The target was coenzyme PQQ synthesis protein D (PqqD) from Eubacteriales.

Target sequence: MDMKESVKLKKQLNVTDLSGEKVMIDFESGKYFMIKGAGNDIWDLIQEEITVEDIINRLLGEYDVSREECTASVQEFLGKLKELDFI

Starting nanobody (residues numbered sequentially, without an antibody scheme): EVQLVESGGGVVQPGGSLRLSCAASGFTLSRSVMYWYRQAAGIERELIARIRGFDRTNYVDSVKGRFTISRDNSENTMYLQMNSLRAEDTGLYYCAKPKGLVSWGPDDLIWGQGTLVTVSS

All structures and effects on binding described here were predicted by computation, and none was measured.

Trial 1 introduced p.Tyr35Trp in the binder's CDR1 and p.Arg56Asn in CDR2, and the variant scored below the starting design, which remained the current lead. Tyr35 had packed against target Glu21 and hydrogen-bonded to it and to the Gly37 backbone, while Arg56 had formed a salt bridge with target Glu62. The variant could not be placed reliably, and the loss of either the hydroxyl or the positive charge may have been responsible.

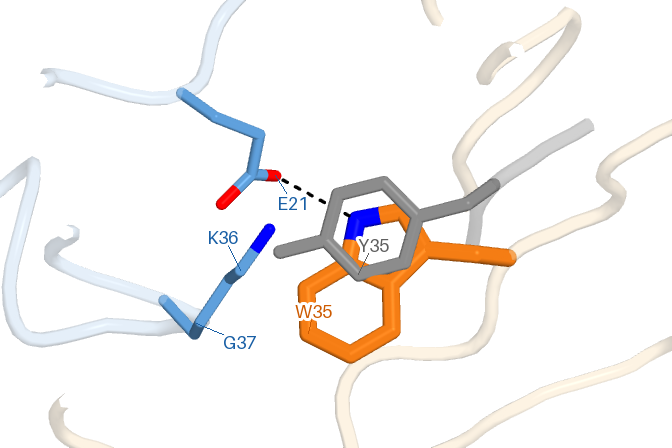
The p.Tyr35Trp change, with the old side chain in gray, the new one in orange, and target Glu21, Lys36 and Gly37 in blue. Each close-up shows one of several predicted models, with close polar atoms joined by dashes; a bond that most other predictions lack is treated as absent in the text.

Trial 2 combined p.Gly53Lys and p.Arg56Thr in CDR2, and predicted affinity fell. Gly53 had only grazed target Glu62, the salt-bridge partner of Arg56. No dependable binding geometry emerged. Threonine could not have preserved that charge pair, although the long side chain added at position 53 may also have mattered.

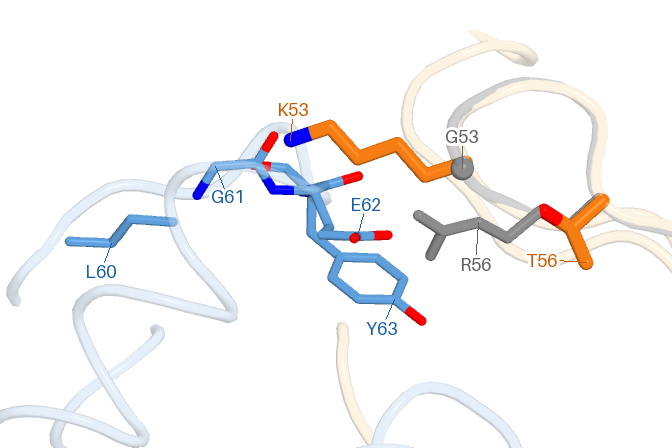
The p.Gly53Lys and p.Arg56Thr changes, overlaid on the earlier design's pose beside target Leu60, Gly61, Glu62 and Tyr63.

With p.Tyr35Arg in CDR1 and p.Trp104Glu in CDR3, the trial 3 variant was less likely to bind, by the model. Trp104 had rested against target Ile35, Phe77 and Lys80, a largely nonpolar surface that would be expected to suit a carboxylate poorly. The new contacts were uncertain, and this effect could not be separated from the loss of binder Tyr35.

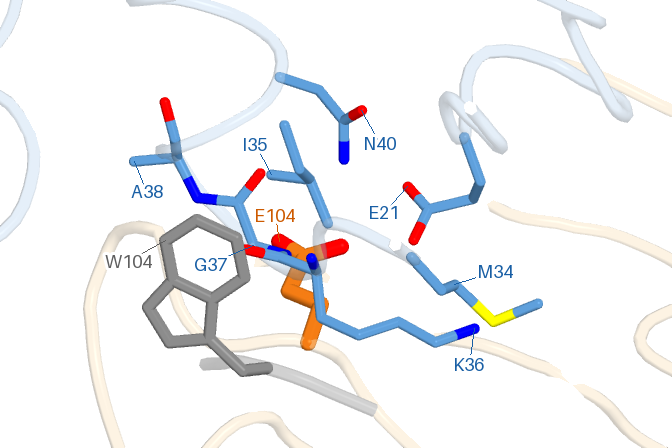
The p.Trp104Glu change, overlaid on the earlier design's pose, with target residues including Met34, Ile35 and Lys36.

Trial 4 made p.Arg52Lys and p.Tyr59Gln in CDR2, and predicted affinity rose. Arg52 had formed a salt bridge with target Asp41, whereas Lys52 paired with both Asp41 and Glu62. Gln59 lightly touched target Ser19, where tyrosine had made no consistent contact. An amine shared between carboxylates was a plausible source of the gain, but neither change was tested alone. Both were carried forward in the current lead.

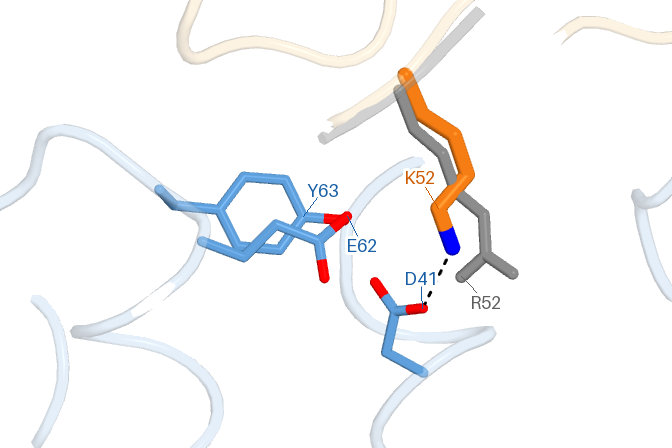
The p.Arg52Lys change beside target Asp41, Glu62 and Tyr63.

In trial 5, the CDR2 changes p.Arg50Asn and p.Gly53Tyr gave a variant that scored far below the current lead. Arg50 had lain against target Gly20 and Glu21, hydrogen-bonding to the backbone of the former and forming a salt bridge with the latter. In the current lead, the Gly53 backbone also hydrogen-bonded to target Glu62. The variant's placement was unresolved, but a short, neutral asparagine probably could not replace arginine, and tyrosine may have disturbed the loop.

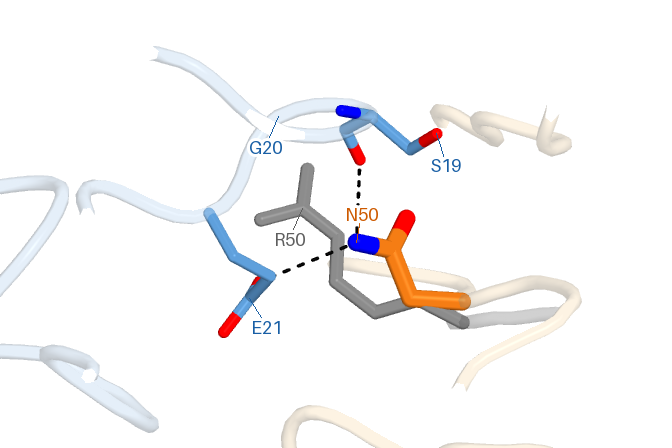
The p.Arg50Asn change near target Ser19, Gly20 and Glu21.

Trial 6 paired p.Arg50Ile in CDR2 with p.Gly105Lys in CDR3, and predicted affinity fell sharply. Isoleucine could supply neither the salt bridge to target Glu21 nor the side-chain hydrogen bond to Gly20. Binder Gly105 had shared a backbone hydrogen bond with target Met34, which a side chain might have strained. No reliable complex was obtained, and either change could have caused the drop.

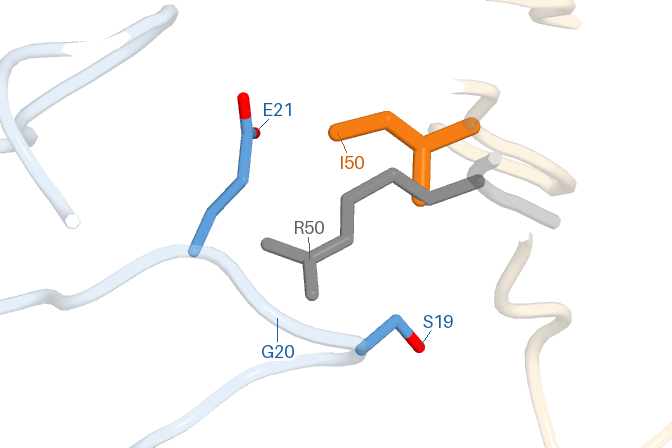
The p.Arg50Ile change with target Ser19, Gly20 and Glu21.

The trial 7 variant, carrying p.Leu101Lys and p.Ser103Arg in CDR3, was predicted to bind much more weakly. Leu101 had sat among target Ala38, Tyr63, Val65, Cys70 and Ser73, and the backbones of binder residues 101 and 103 had hydrogen-bonded to those of target Ala38 and Lys36, respectively. The variant had no well-defined bound position. Burying lysine in a mostly hydrophobic pocket was a likely cost, though the arginine may have contributed.

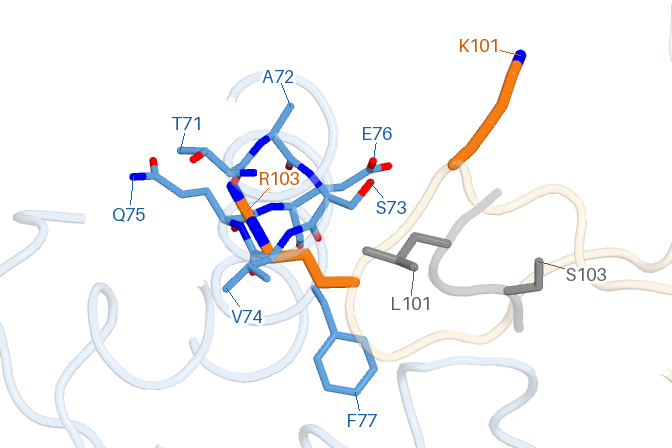
The p.Leu101Lys and p.Ser103Arg changes, overlaid on the earlier design's pose, with target residues Thr71 through Phe77.

Trial 8 tested p.Leu101Phe alone, and predicted affinity was essentially unchanged. Phenylalanine kept the backbone hydrogen bond to target Ala38 and all of leucine's packing partners, and it also reached target Leu59. The pocket thus appeared to accept a larger hydrophobic group without rewarding it. Leucine was retained.

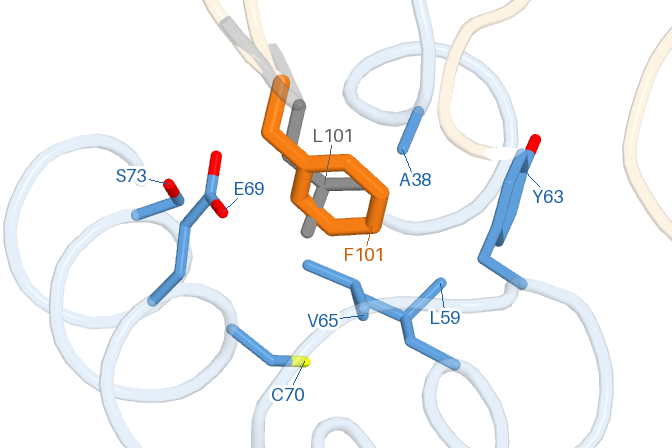
The p.Leu101Phe change among target Ala38, Leu59, Tyr63, Val65, Cys70 and Ser73.

In trial 9, p.Lys52Tyr made the nanobody less likely to bind, by the model. Lys52 had bridged target Asp41 and Glu62, while the tyrosine's contacts could not be established. The result suggested that a bulky, neutral ring suited this acidic patch less well than a flexible amine did.

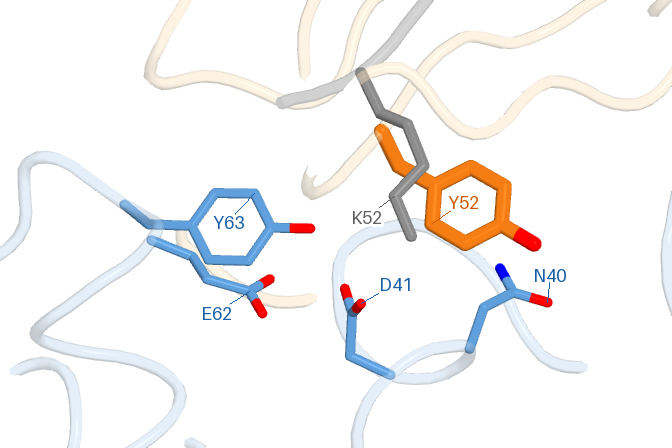
The p.Lys52Tyr change beside target Asn40, Asp41, Glu62 and Tyr63.

Trial 10 combined p.Gly53Ser in CDR2 with p.Leu101Ile in CDR3 and scored below the current lead. The model gave no trustworthy arrangement for this complex. Serine may have restricted the backbone that had bonded to target Glu62, or isoleucine, which branches nearer the main chain, may have fitted the pocket around target Ala38 and Tyr63 less well than leucine or phenylalanine.

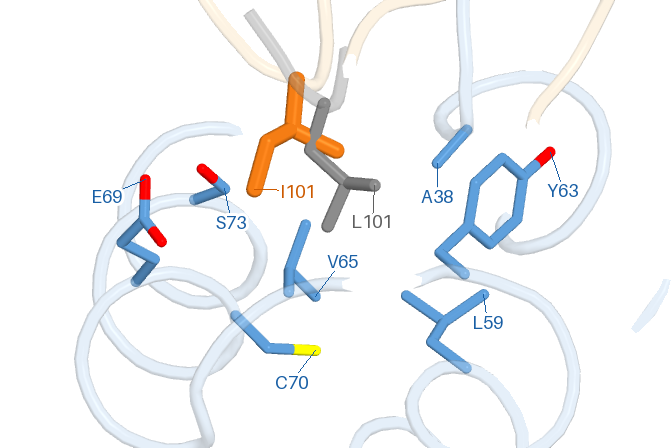
The p.Leu101Ile change among target Ala38, Tyr63, Val65, Cys70 and Ser73.

With p.Val33Thr in CDR1 and p.Val102Ile in CDR3, trial 11 scored about level with the current lead. Val33 had packed against target Gly37 and Tyr63, which the more polar threonine only brushed. Ile102 kept valine's contacts with target Ala38, Gly39 and Phe77 and added Ile42 and Ser73. A loss and a gain may have cancelled, or both changes may have been neutral. Neither was kept.

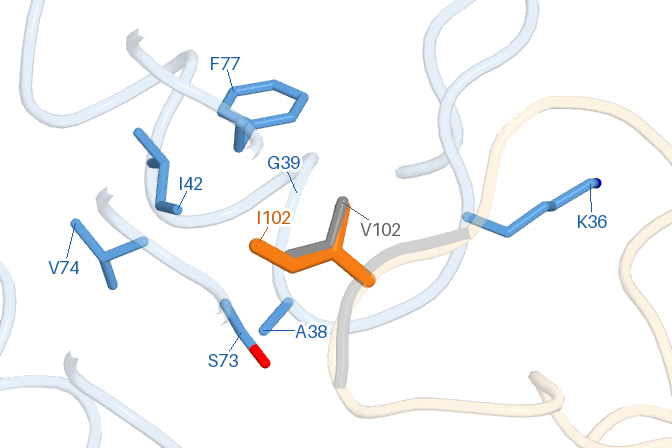
The p.Val102Ile change with target Ala38, Gly39, Ile42, Ser73 and Phe77.

Trial 12 examined p.Tyr35Arg on its own, and predicted affinity fell steeply. Tyrosine had packed against target Glu21 and hydrogen-bonded to it and to the Gly37 backbone. Although arginine could in principle pair with a glutamate, no convincing bound structure resulted. The site apparently depended more on tyrosine's shape and hydroxyl than on complementary charge.

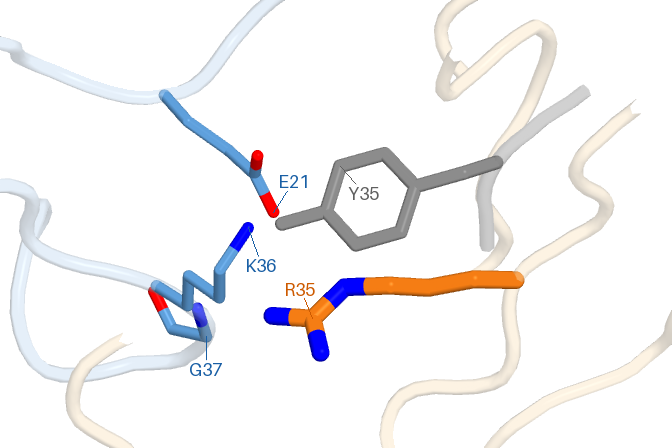
The p.Tyr35Arg change near target Glu21, Lys36 and Gly37.

In trial 13, p.Tyr35Trp alone left the nanobody far less likely to bind, by the model. Its position on the target was again uncertain. Aromatic character was evidently insufficient, probably because the larger indole could not reproduce tyrosine's fit and hydrogen bonds between target Glu21 and Gly37.

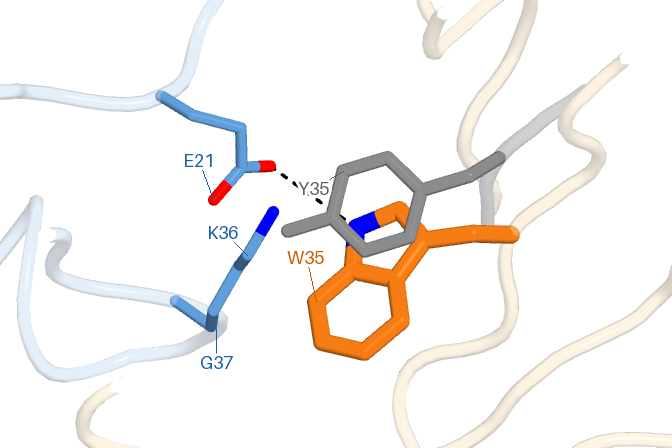
The p.Tyr35Trp change beside target Glu21, Lys36 and Gly37.

Trial 14 introduced p.Asn58Lys in CDR2, and the variant was predicted to bind more weakly. Both side chains packed against target Ser19, but binder Arg50 lost its packing and hydrogen bond with target Gly20. The cost therefore seemed indirect, perhaps arising because the added positive charge displaced the nearby arginine.

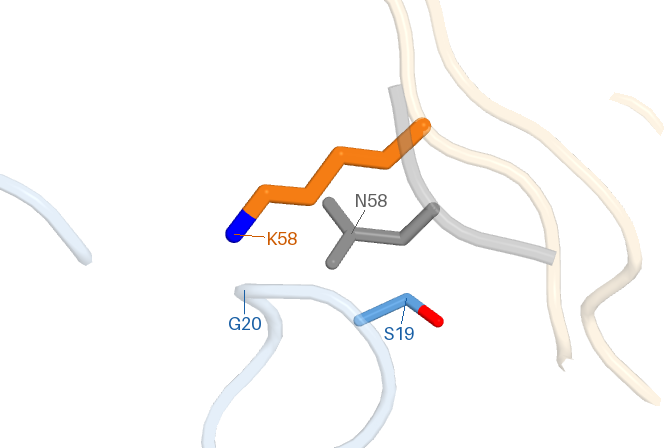
The p.Asn58Lys change next to target Ser19 and Gly20.

The trial 15 combination, p.Tyr35Asn in CDR1 and p.Gly53His in CDR2, scored far below the current lead. No new contacts could be assigned with confidence. Asparagine was probably too short to span tyrosine's partners, target Glu21 and Gly37, and histidine may have upset the backbone hydrogen bond to target Glu62. Their separate effects were unknown.

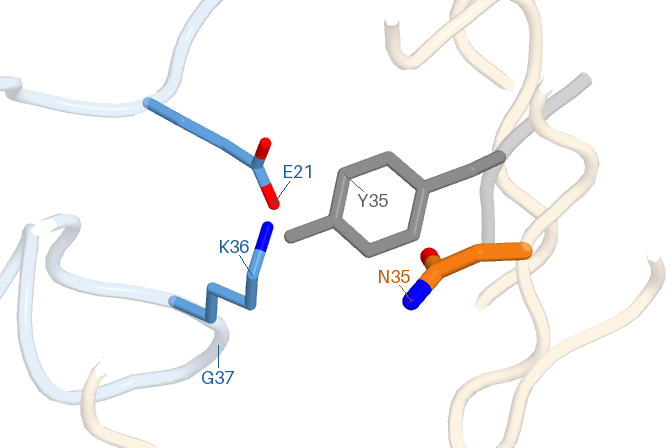
The p.Tyr35Asn change with target Glu21, Lys36 and Gly37.

Trial 16 made p.Ser103Gly in CDR3, and the nanobody was predicted to bind more tightly. Glycine kept serine's main-chain hydrogen bond with target Lys36, so the local contacts did not explain the gain. Elsewhere, binder Arg50 acquired a hydrogen bond to the backbone of target Ser19. A more flexible loop may have let the binder settle differently. The change was carried forward in the current lead.

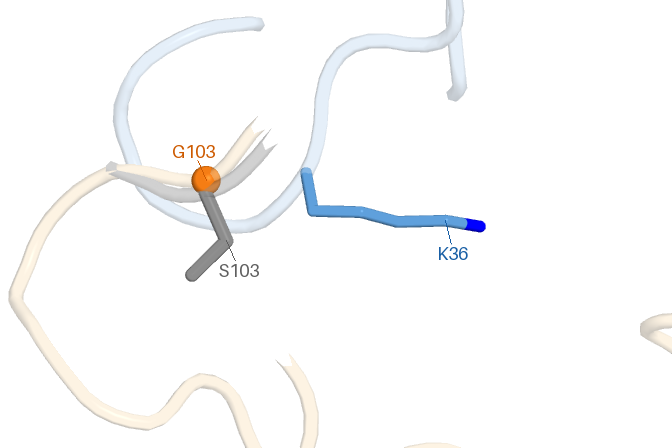
The p.Ser103Gly change beside target Lys36.

In trial 17, p.Gly53Ile lowered predicted affinity. Isoleucine packed against target Glu62, which glycine only skimmed in the current lead, but binder Arg50 lost its hydrogen bond to the target Ser19 backbone. The branched side chain may have shifted CDR2 at a cost greater than the value of the added packing.

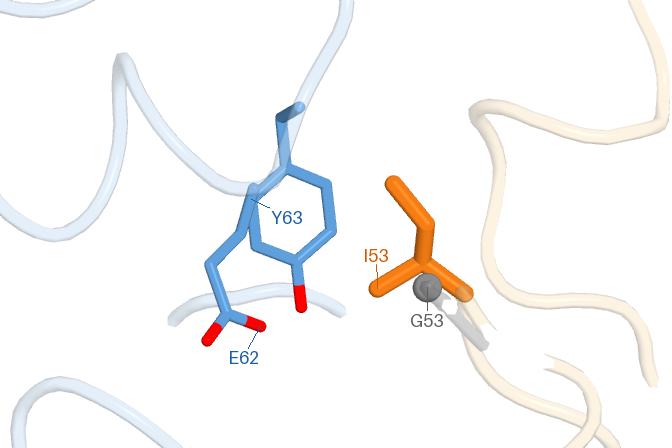
The p.Gly53Ile change near target Glu62 and Tyr63.

Trial 18 combined p.Ser32Lys in CDR1 with p.Lys52Thr in CDR2, and predicted affinity rose greatly. Ser32 had lacked a stable target contact, whereas Lys32 formed a salt bridge with target Asp64. Position 52 exchanged its remaining salt bridge, to target Asp41, for a hydrogen bond to Glu62. Binder Arg31 gained hydrogen bonds to the backbones of target Gly61 and Glu62, and the Gly53 backbone bonded to Glu62, although binder Val102 lost its packing against target Ala38. The new charge pair, the smaller residue at 52, or both may have drawn these loops closer to the target. Both changes were kept.

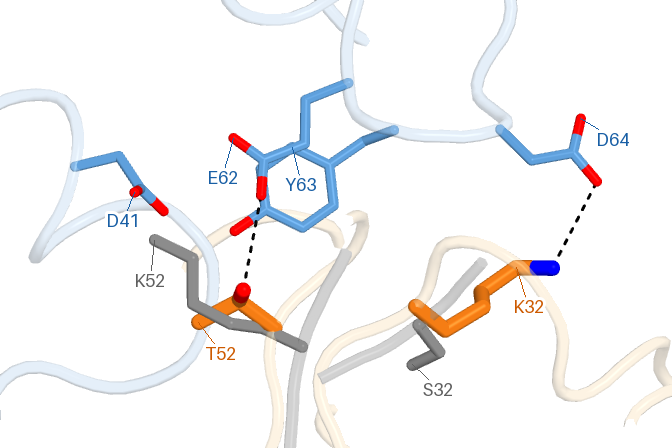
The p.Lys52Thr and p.Ser32Lys changes with target Asp41, Glu62, Tyr63 and Asp64.

The trial 18 variant was the best design overall and scored far above the start, with a confidently predicted interface. It differed from the starting nanobody by p.Ser32Lys, p.Arg52Thr, p.Tyr59Gln and p.Ser103Gly.

Final sequence: EVQLVESGGGVVQPGGSLRLSCAASGFTLSRKVMYWYRQAAGIERELIARITGFDRTNQVDSVKGRFTISRDNSENTMYLQMNSLRAEDTGLYYCAKPKGLVGWGPDDLIWGQGTLVTVSS

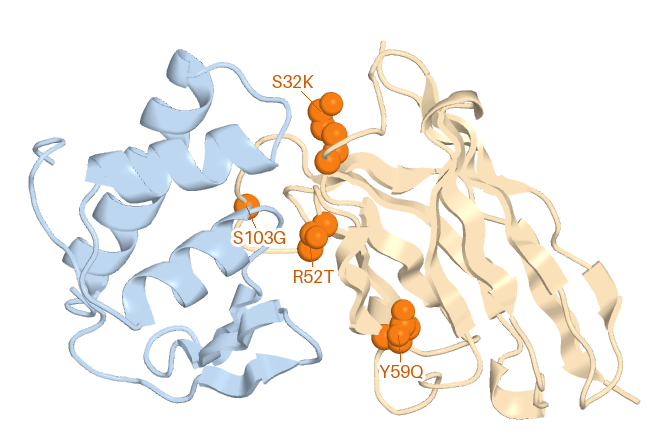
The whole final complex, with the target in pale blue, the binder in pale orange, and side chains that differ from the start as orange spheres.

Overall, the predictions favored a binder whose CDR3 combined backbone pairing with hydrophobic packing. Leu101, Gly103 and Gly105 hydrogen-bonded to the main chain of target Ala38, Lys36 and Met34, respectively, with glycine preferred to serine at 103. Leucine or phenylalanine at 101 filled the pocket by target Tyr63 and Val65, while binder Val102 and Trp104 covered the surface around target Phe77.

At target Glu21, the model favored tyrosine at binder position 35, accompanied by Arg50, which also held the target Gly20 backbone. Around target Asp41, Glu62 and Asp64, it favored basic and hydrogen-bonding residues, namely binder Arg31, Lys32, Thr52 and Arg56, with glycine retained at 53. Lys32 and Thr52 were supported only as a pair.

The changes most clearly disfavored by the predictions were tryptophan or arginine at binder position 35, tyrosine at 52, isoleucine at 53 and lysine at 58. Replacing Arg50 or Arg56, or placing charged residues at 101, 103, 104 or 105, also accompanied weaker predicted binding, although that evidence came only from combined changes. Extra packing did not by itself raise predicted affinity.